# Designing a nanobody against a plasmid stabilization system protein

The target is a plasmid stabilization system protein from Cyanophyceae.

Target sequence: MKFIVIHTEARKELDAAIAYYEAQKVGLGLDLLSEVETVILKIQQNPNLGTPHKIAGIRRYTIQRFPYIIFYTELEAVIWVIAIAHSKRKPNYWKQRNLETE

Starting nanobody, numbered sequentially along the chain: DVQLVESGGGLVQAGGSLRLSCAASGFTFSNYDMYWGRQAPGKGREWVSDISSSGSITYYASSVKGRFTISRDNAKNTLYLQMNNLKPEDTALYYCVKISLSGDGVPSEVWGQGTQVTVSS

Backbone model:
């Protein structure tokens, strides 16, 4: 079973989302965290859980209760979560994360 | 070629400290988040800590939080892990890891060969 690596910008996205929902209603941010953690565990058990995204090798999973999408890829030793993106953000805004220079 | 070379491991008594280093070459180190992973004998690989490209943001596995400190020196292309209050369960081969995306969006990973940390009771 491959271990999960979450990009620091994706962690910031999640932390900000948790804070936002917790400010709306006590406990709501924790509900988001719990759902994200559950989905990440499911992805760890079955990396094909999400659907293919336009960018080759990247998959996406839409969170059921909240307007967030998990973008991830399976590598040889890890599962890399590149983004935990609000559904209204610009498509593929996260593509430059850890981009290789030519 | 991308190279990651870990050092600083060794044998230490429980409660002791070690500082691991990872020398990076073959890429622009300051553009990338970097990671420490470990693998205990007979077990799968485990995430330990990560640090943002600038060094300003860090995260830790719950099992090491408060005891381990990740840092980086972008001028020296070096990643560090300060390990304090070491426990026998920290015994593992420790790796630094680079994960990246190509211009075509193809993800890749590079692991060093690792440095052994052994904590005796």
């Amino acid at each position: 079973m491959k271990f999960i690596v979450i990009h620091t910008e994706a962690r910031k996205e999640l932390d900000a989302a948790i804070a936002y929902y917790e400010a709306q209603k006590v406990g709501l941010g924790l509900d988001l965290l719990s759902e994200v953690e559950t989905v990440i565990l499911k992805i760890q058990q079955n990396p094909n859980l999400g659907t293919p995204h336009k960018i080759a090798g990247i998959r996406r999973y839409t969170i059921q209760r909240f307007p967030y999408i998990i973008f991830y890829t399976e590598l040889e030793a890890v599962i890399w979560v590149i983004a935990i993106a609000h559904s209204k953000r610009k498509p593929n805004y996260w593509k430059q994360r850890n981009l290789e220079t030519e | 070629d991308v190279q990651l070379v870990e050092s600083g491991g060794g044998l230490v008594q429980a409660g002791g400290s070690l500082r691991l280093s990872c020398a990076a070459s073959g890429f622009t180190f300051s553009n990338y988040d970097m990671y420490w992973g470990r693998q205990a004998p007979g077990k799968g690989r485990e995430w330990v800590s990560d640090i943002s490209s600038s060094g300003s943001i860090t995260y830790y596995a719950s099992s090491v939080k408060g005891r381990f400190t990740i840092s980086r020196d972008n001028a020296k292309n070096t990643l560090y892990l300060q390990m304090n209050n070491l426990k026998p369960e920290d015994t593992a081969l420790y790796y630094c890891v680079k994960i990246s995306l190509s211009g075509d969006g193809v993800p890749s990973e590079v692991w060093g060969q690792g440095t052994q940390v052994t904590v005796s009771s």

All structures and binding effects here are computed predictions, and experiments might show something different.

## 1. Y35→F + S108→H

The binder's Y35, in CDR1, rests against target V5, while S108, in CDR3, hydrogen-bonds to target E100. What happens with phenylalanine and histidine in their places?

Prediction: The modelled interface improves, and this design becomes the template for further changes. F35 keeps V5 and adds target F3, whereas H108 only grazes target L75 and E100. Binder I99 also gains target L75. A ring without a hydroxyl may suit the nonpolar F3 and V5 better, but neither change is tested alone.

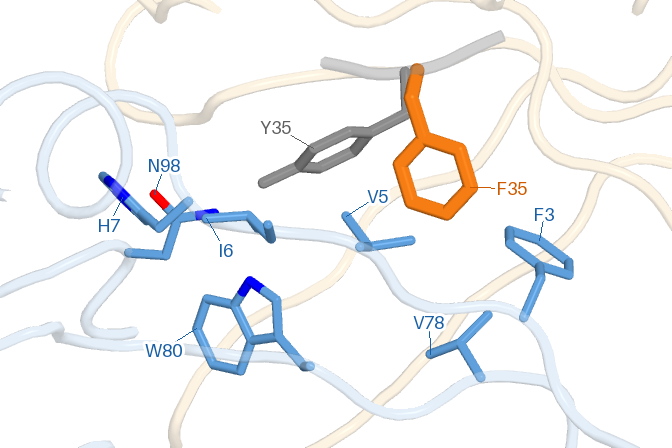
Y35→F near target F3, V5 and W80, with the old side chain gray, the new one orange and target residues blue. The close-ups each come from a single predicted structure, whose polar contacts are dashed; the discussion ignores those that don't recur across predictions.

## 2. E109→H

E109, in CDR3, lies along target L75, E76 and A77 and hydrogen-bonds to the backbone of E76 and A77, despite sharing E76's negative charge. How does histidine compare?

Prediction: Computed binding is about the same, so the template stays. H109 keeps the packing and the bond to A77, and reaches target V78. Relief from charge repulsion may offset the lost bond to E76.

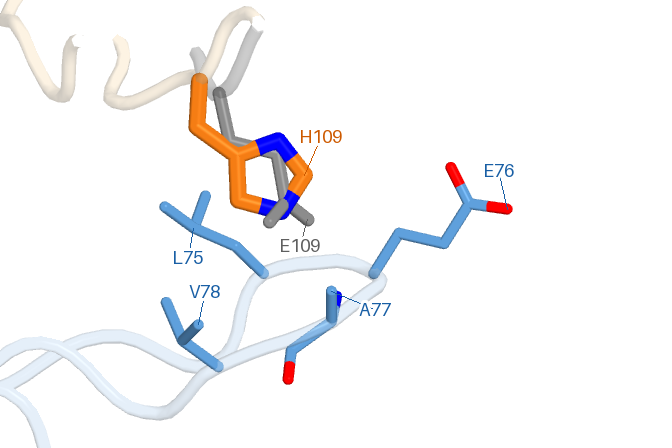
E109→H beside target L75, E76, A77 and V78.

## 3. N31→Q + S100→Y

N31, in CDR1, only brushes target N98, and S100, in CDR3, hydrogen-bonds to target E100. What do larger side chains do here?

Prediction: The pair is computed to be roughly neutral and is not kept. Q31 makes only faint contact with target N98 and T101. Y100 lies against N98 and E100 without the serine's hydrogen bond, perhaps an even trade.

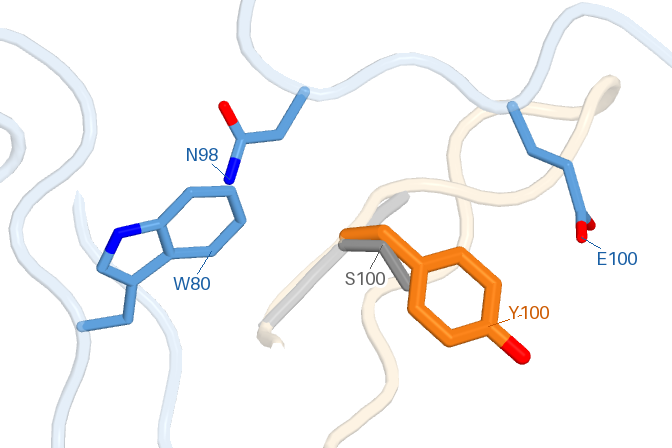
S100→Y with target W80, N98 and E100.

## 4. D50→L + G105→I

D50, in CDR2, forms a salt bridge with target R11, while G105, in CDR3, skims target I55 and A56. How does the design fare with branched hydrocarbons at both sites?

Prediction: It is predicted to bind far worse, and the template stands. No reliable bound structure emerges, so there are no new contacts to interpret. Leaving R11 without its partner in this pose could be costly, as could stiffening the loop by replacing glycine, but the effects cannot be separated.

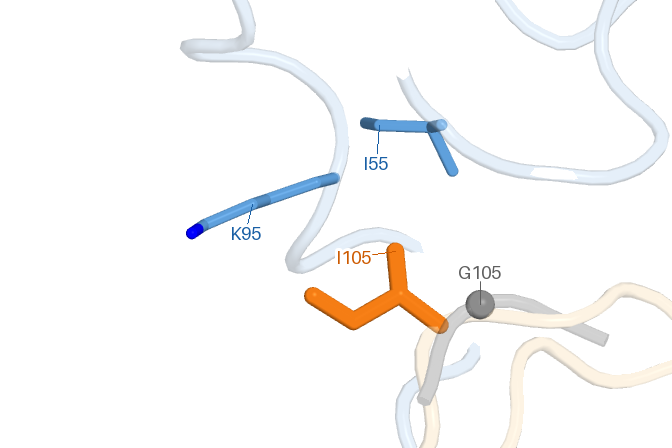
G105→I with target I55 and K95.

## 5. S100→R

The binder's S100 touches and hydrogen-bonds to target E100. What follows when a positive arginine faces this acidic residue?

Prediction: The modelled interface deteriorates, so serine stays. R100 forms salt bridges with target E100 and E102, and the contacts therefore do not explain the loss. Exposed charge pairs may simply fail to repay the cost of shedding water and fixing a long side chain.

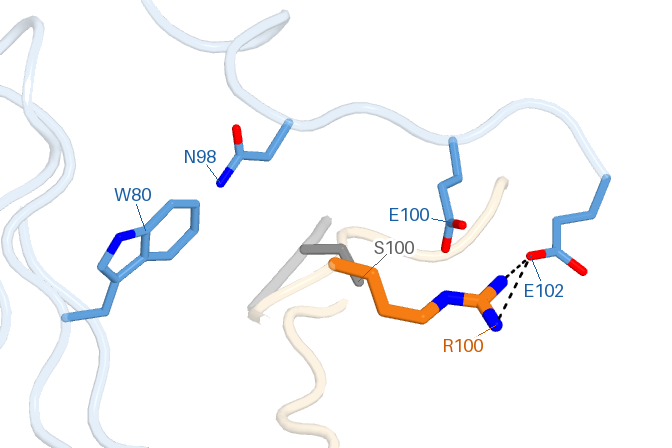
S100→R near target N98, E100 and E102.

## 6. E109→R

The binder's E109 bonds to the backbone of target E76 and A77, close to E76's acidic side chain. What does reversing its charge do?

Prediction: The change is computed to be unfavorable and is dropped. R109 makes a salt bridge with E76 and still bonds to its backbone, but lets go of A77. Binder I99 also loses target L75. Since the tolerated histidine retains the A77 bond, that bond may matter more than matching charges.

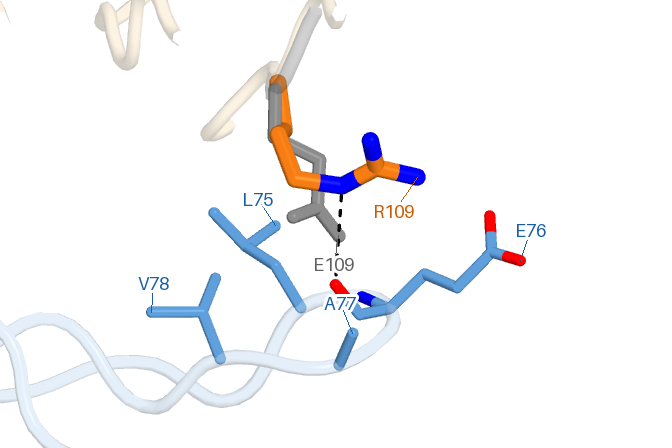
E109→R alongside target L75, E76, A77 and V78.

## 7. Y32→F + P107→Y

Y32, in CDR1, contacts target N98 and L99 and hydrogen-bonds to the L99 backbone. P107, in CDR3, sits against target T73 and L75. What comes of removing a hydroxyl from one site and putting an aromatic ring at the other?

Prediction: Modelled binding hardly moves, and neither change is carried forward. F32 loses the hydrogen bond but reaches target E100. Y107 spreads over target I58, T73, W80 and I82 and bonds to the R97 backbone. Losses elsewhere may cancel these gains, as binder L101 no longer packs against W80, nor binder D33 against target H7.

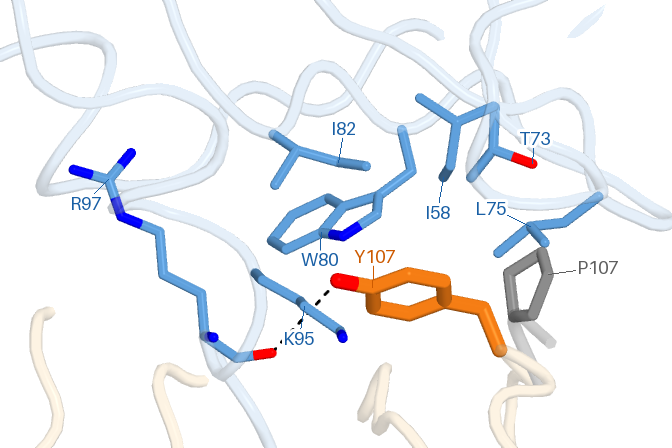
P107→Y among target I58, T73, W80, I82 and R97.

## 8. G105→L

The binder's G105 is only just within reach of target I55 and A56. Does a leucine there make a difference?

Prediction: The modelled interface holds steady, and glycine remains. L105 settles against I55 to no evident benefit. The site can therefore accept bulk, which casts some suspicion on D50→L in design 4, although isoleucine constrains a backbone differently from leucine.

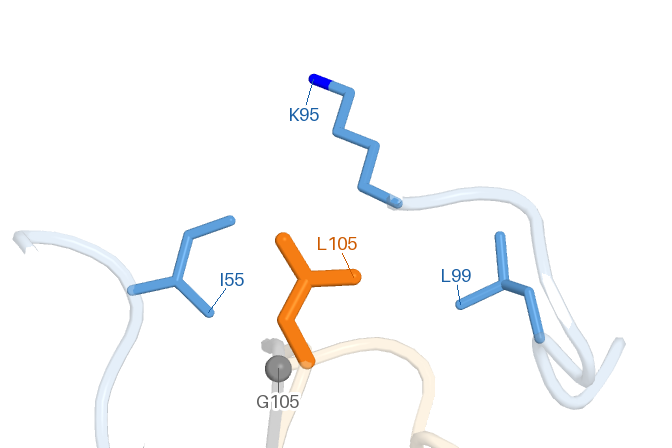
G105→L near target I55, K95 and L99.

## 9. S102→T

S102, in CDR3, has only glancing contact with target L99 and E100. What does threonine's extra methyl group do?

Prediction: The design is predicted to bind about as well as the template, which is retained. T102 is just as loosely engaged, so the methyl probably has little to pack against.

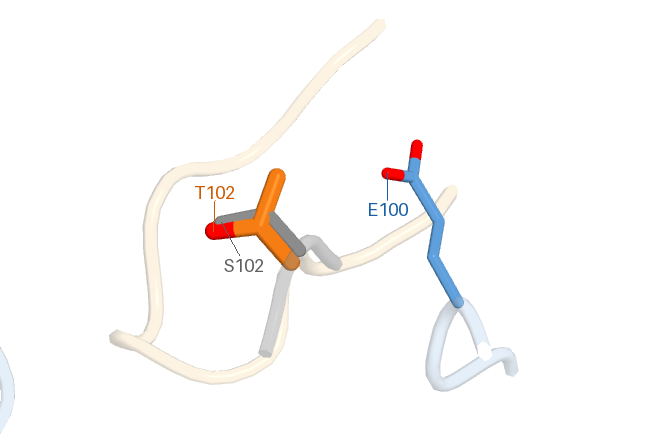
S102→T with target E100.

## 10. Y32→F + Y59→F

The binder's Y32 touches target N98 and bonds to the L99 backbone, and Y59, in CDR2, leans on target T8 and R11. What if both lose their hydroxyls?

Prediction: Computed binding is essentially unchanged, and both tyrosines stay. F32 contacts target L99 and E100 without the bond, while F59 keeps T8 and R11. Binder L101 gains target K95, and binder I99 loses target L75 and its backbone bond to N98. Neither hydroxyl appears essential.

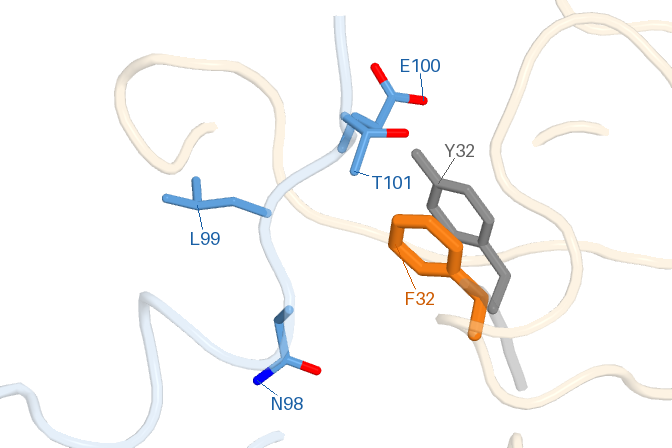
Y32→F beside target N98, L99, E100 and T101.

## 11. I57→E

I57, in CDR2, rests on target K12. How does a glutamate fare next to that lysine?

Prediction: The change is computed to be about neutral and is set aside. E57 touches K12 without forming a salt bridge, and binder W47 loses contact with target R11. Water may satisfy these opposite charges as well as they could satisfy each other.

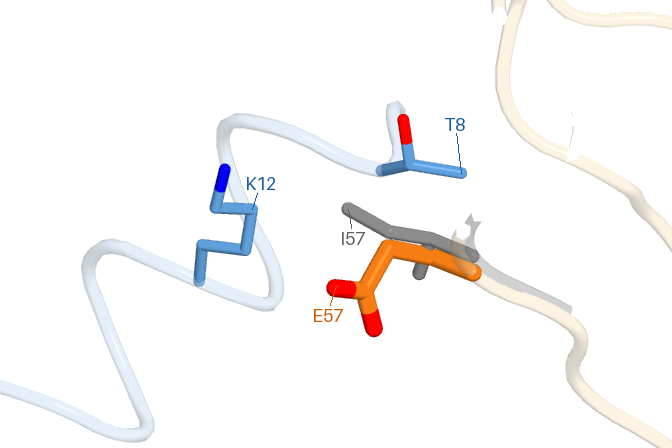
I57→E near target T8 and K12.

## 12. E109→F

The binder's E109 combines packing along target L75 to A77 with hydrogen bonds to that loop's backbone. How does a nonpolar ring compare?

Prediction: This design is predicted to bind worse, leaving the template as it is. F109 contacts target L75, A77 and V78, but its ring cannot supply the hydrogen bonds, a likely cause of the loss. Binder W111 also parts from target F3.

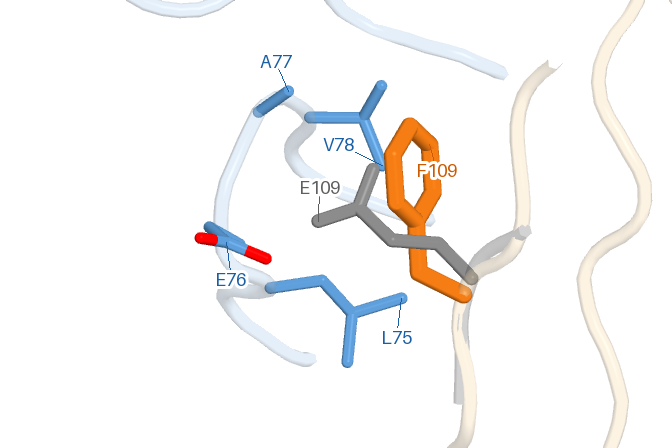
E109→F with target L75, E76, A77 and V78.

## 13. E109→W

Tryptophan offers a larger ring and an NH group. What happens when it replaces binder E109, which bonds to the backbone of target E76 and A77?

Prediction: The modelled interface deteriorates, and glutamate stays. W109 touches target L75 and A77 without hydrogen bonding, while binder I99 loses L75 and binder W111 loses target F3. Every unfavorable replacement at 109 lacks the A77 backbone bond, which suggests that it anchors this end of CDR3.

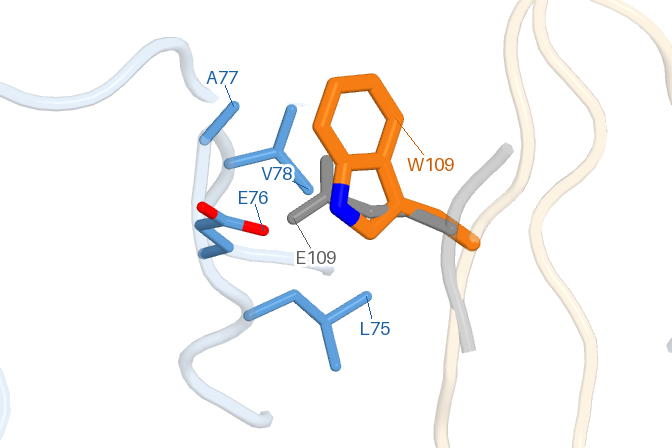
E109→W next to target L75, E76, A77 and V78.

## 14. I99→L

I99, in CDR3, nestles among target V5, L75 and W80, and its backbone hydrogen-bonds to target N98. Does moving the side chain's branch point matter?

Prediction: The design is predicted to bind better and becomes the template. Binder L99 keeps V5, W80 and the N98 bond, and exchanges L75 for target V78. Because size and hydrophobicity scarcely differ, a better fit to these strand residues is the likely reason.

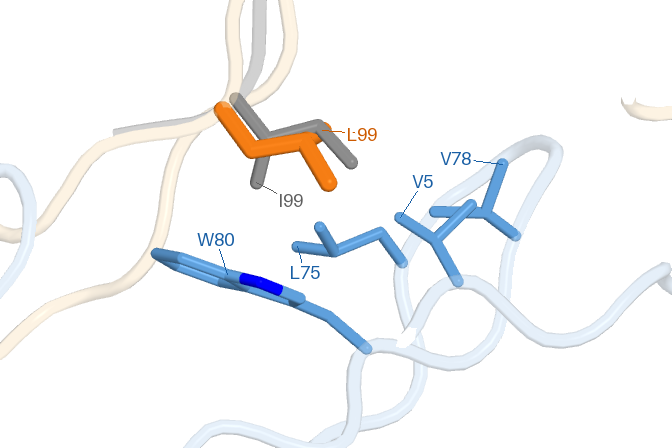
I99→L among target V5, L75, V78 and W80.

## 15. Y59→N

The ring of binder Y59 lies against target T8 and R11. What does a small, polar asparagine do there?

Prediction: Modelled binding stays level, and the change is not adopted. N59 leaves T8 and R11 and merely brushes target F3. Elsewhere, binder F35 and W47 gain target V78 and binder R45 pairs with target E76, while binder D33 loses target H7 and binder Y32 stops packing against target L99. These gains and losses may balance.

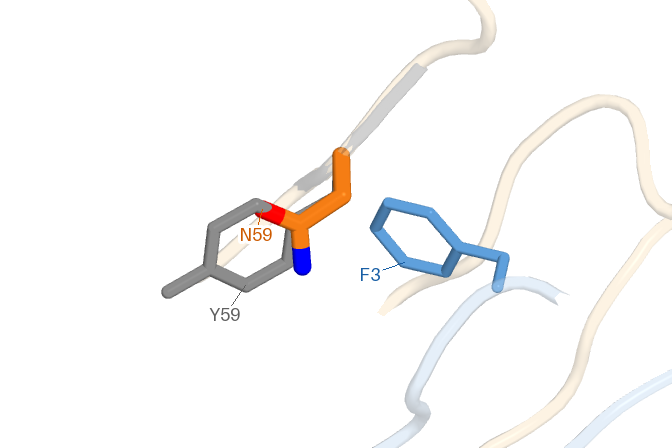
Y59→N near target F3, with the old binder laid onto the new pose.

## 16. D33→R

D33, in CDR1, touches and hydrogen-bonds to target H7 and T8, and its backbone bonds to target N98. What follows when this short acid becomes a long, positive arginine?

Prediction: The change is computed to be favorable, giving a new template. The pose shifts, with R33 lying against target V5 and E100 and bonding to the I6 backbone. Binder N31 gains a backbone-to-backbone bond with E100, and framework residues R45 and W47 gain a salt bridge to target E76 and packing on V78, respectively.

The new arrangement apparently outweighs what it gives up: binder D50's salt bridge to R11, Y32's bond to target L99 and S52's contact with T8. Even a well-bonded residue can be worth replacing.

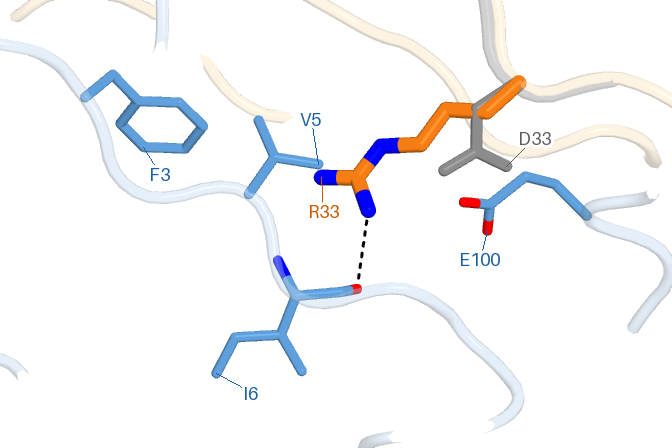
D33→R with target F3, V5, I6 and E100, the old binder overlaid on the new pose.

## 17. P107→E

In the current template, binder P107 sits against target I58, T73 and W80. How does glutamate fare on this surface?

Prediction: The design is predicted to bind far worse, so proline is kept. The binder can no longer be placed reliably on the target. Since tyrosine is tolerated here in design 7, albeit in an earlier template and with a second change, a charge on this largely nonpolar patch is a likelier cause than the loss of proline's rigidity.

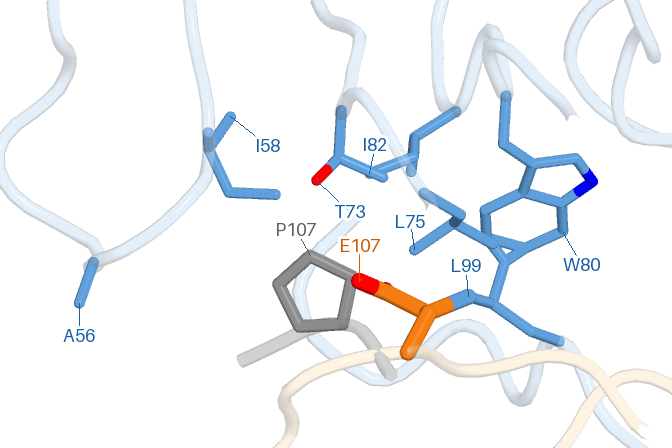
P107→E with target I58, T73, L75 and W80.

## What this target wants from a binder

The best design carries Y35→F + S108→H + I99→L + D33→R. It is predicted to bind far better than the starting nanobody, and its interface is modelled with confidence.

Final sequence: DVQLVESGGGLVQAGGSLRLSCAASGFTFSNYRMFWGRQAPGKGREWVSDISSSGSITYYASSVKGRFTISRDNAKNTLYLQMNNLKPEDTALYYCVKLSLSGDGVPHEVWGQGTQVTVSS

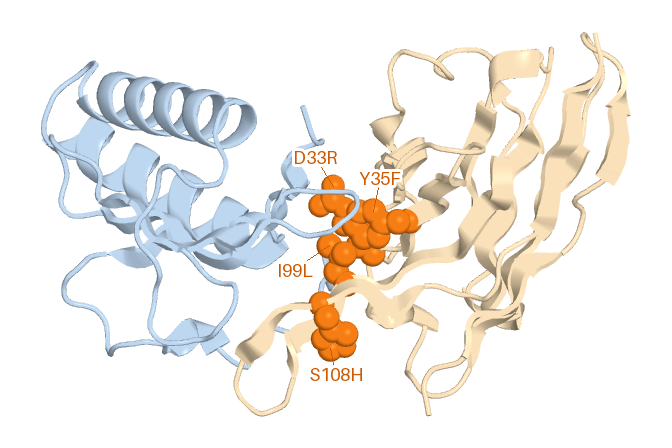
The final complex, with the target pale blue, the binder pale orange and side chains that differ from the start as orange spheres.

The predictions favor well-fitted nonpolar side chains over the target's strands. Binder F35 covers V5, L99 meets V78 and W80, L101 meets W80 and I82, and P107 covers T73, W80 and the loop residue I58. Of these, only leucine at 99 is shown to be an improvement by itself, since F35 arrives together with H108.

Around this core, the predictions favor hydrogen bonds to the target's backbone, from arginine at 33 to I6 and from glutamate at 109 to E76 and A77. Histidine, which keeps the A77 bond, is a comparable alternative at 109. In the final pose, binder N31 and the CDR2 serines also hold the target's acidic tail at E100 and E102.

The predictions disfavor arginine at binder position 100, arginine, phenylalanine or tryptophan at 109, and above all glutamate at 107 and the pair D50→L + G105→I. The changes tried at 31, 32, 57, 59 and 102, and leucine at 105, make little difference. On this target, shape and backbone hydrogen bonds appear to be better guides to predicted binding than added bulk or a nearby opposite charge.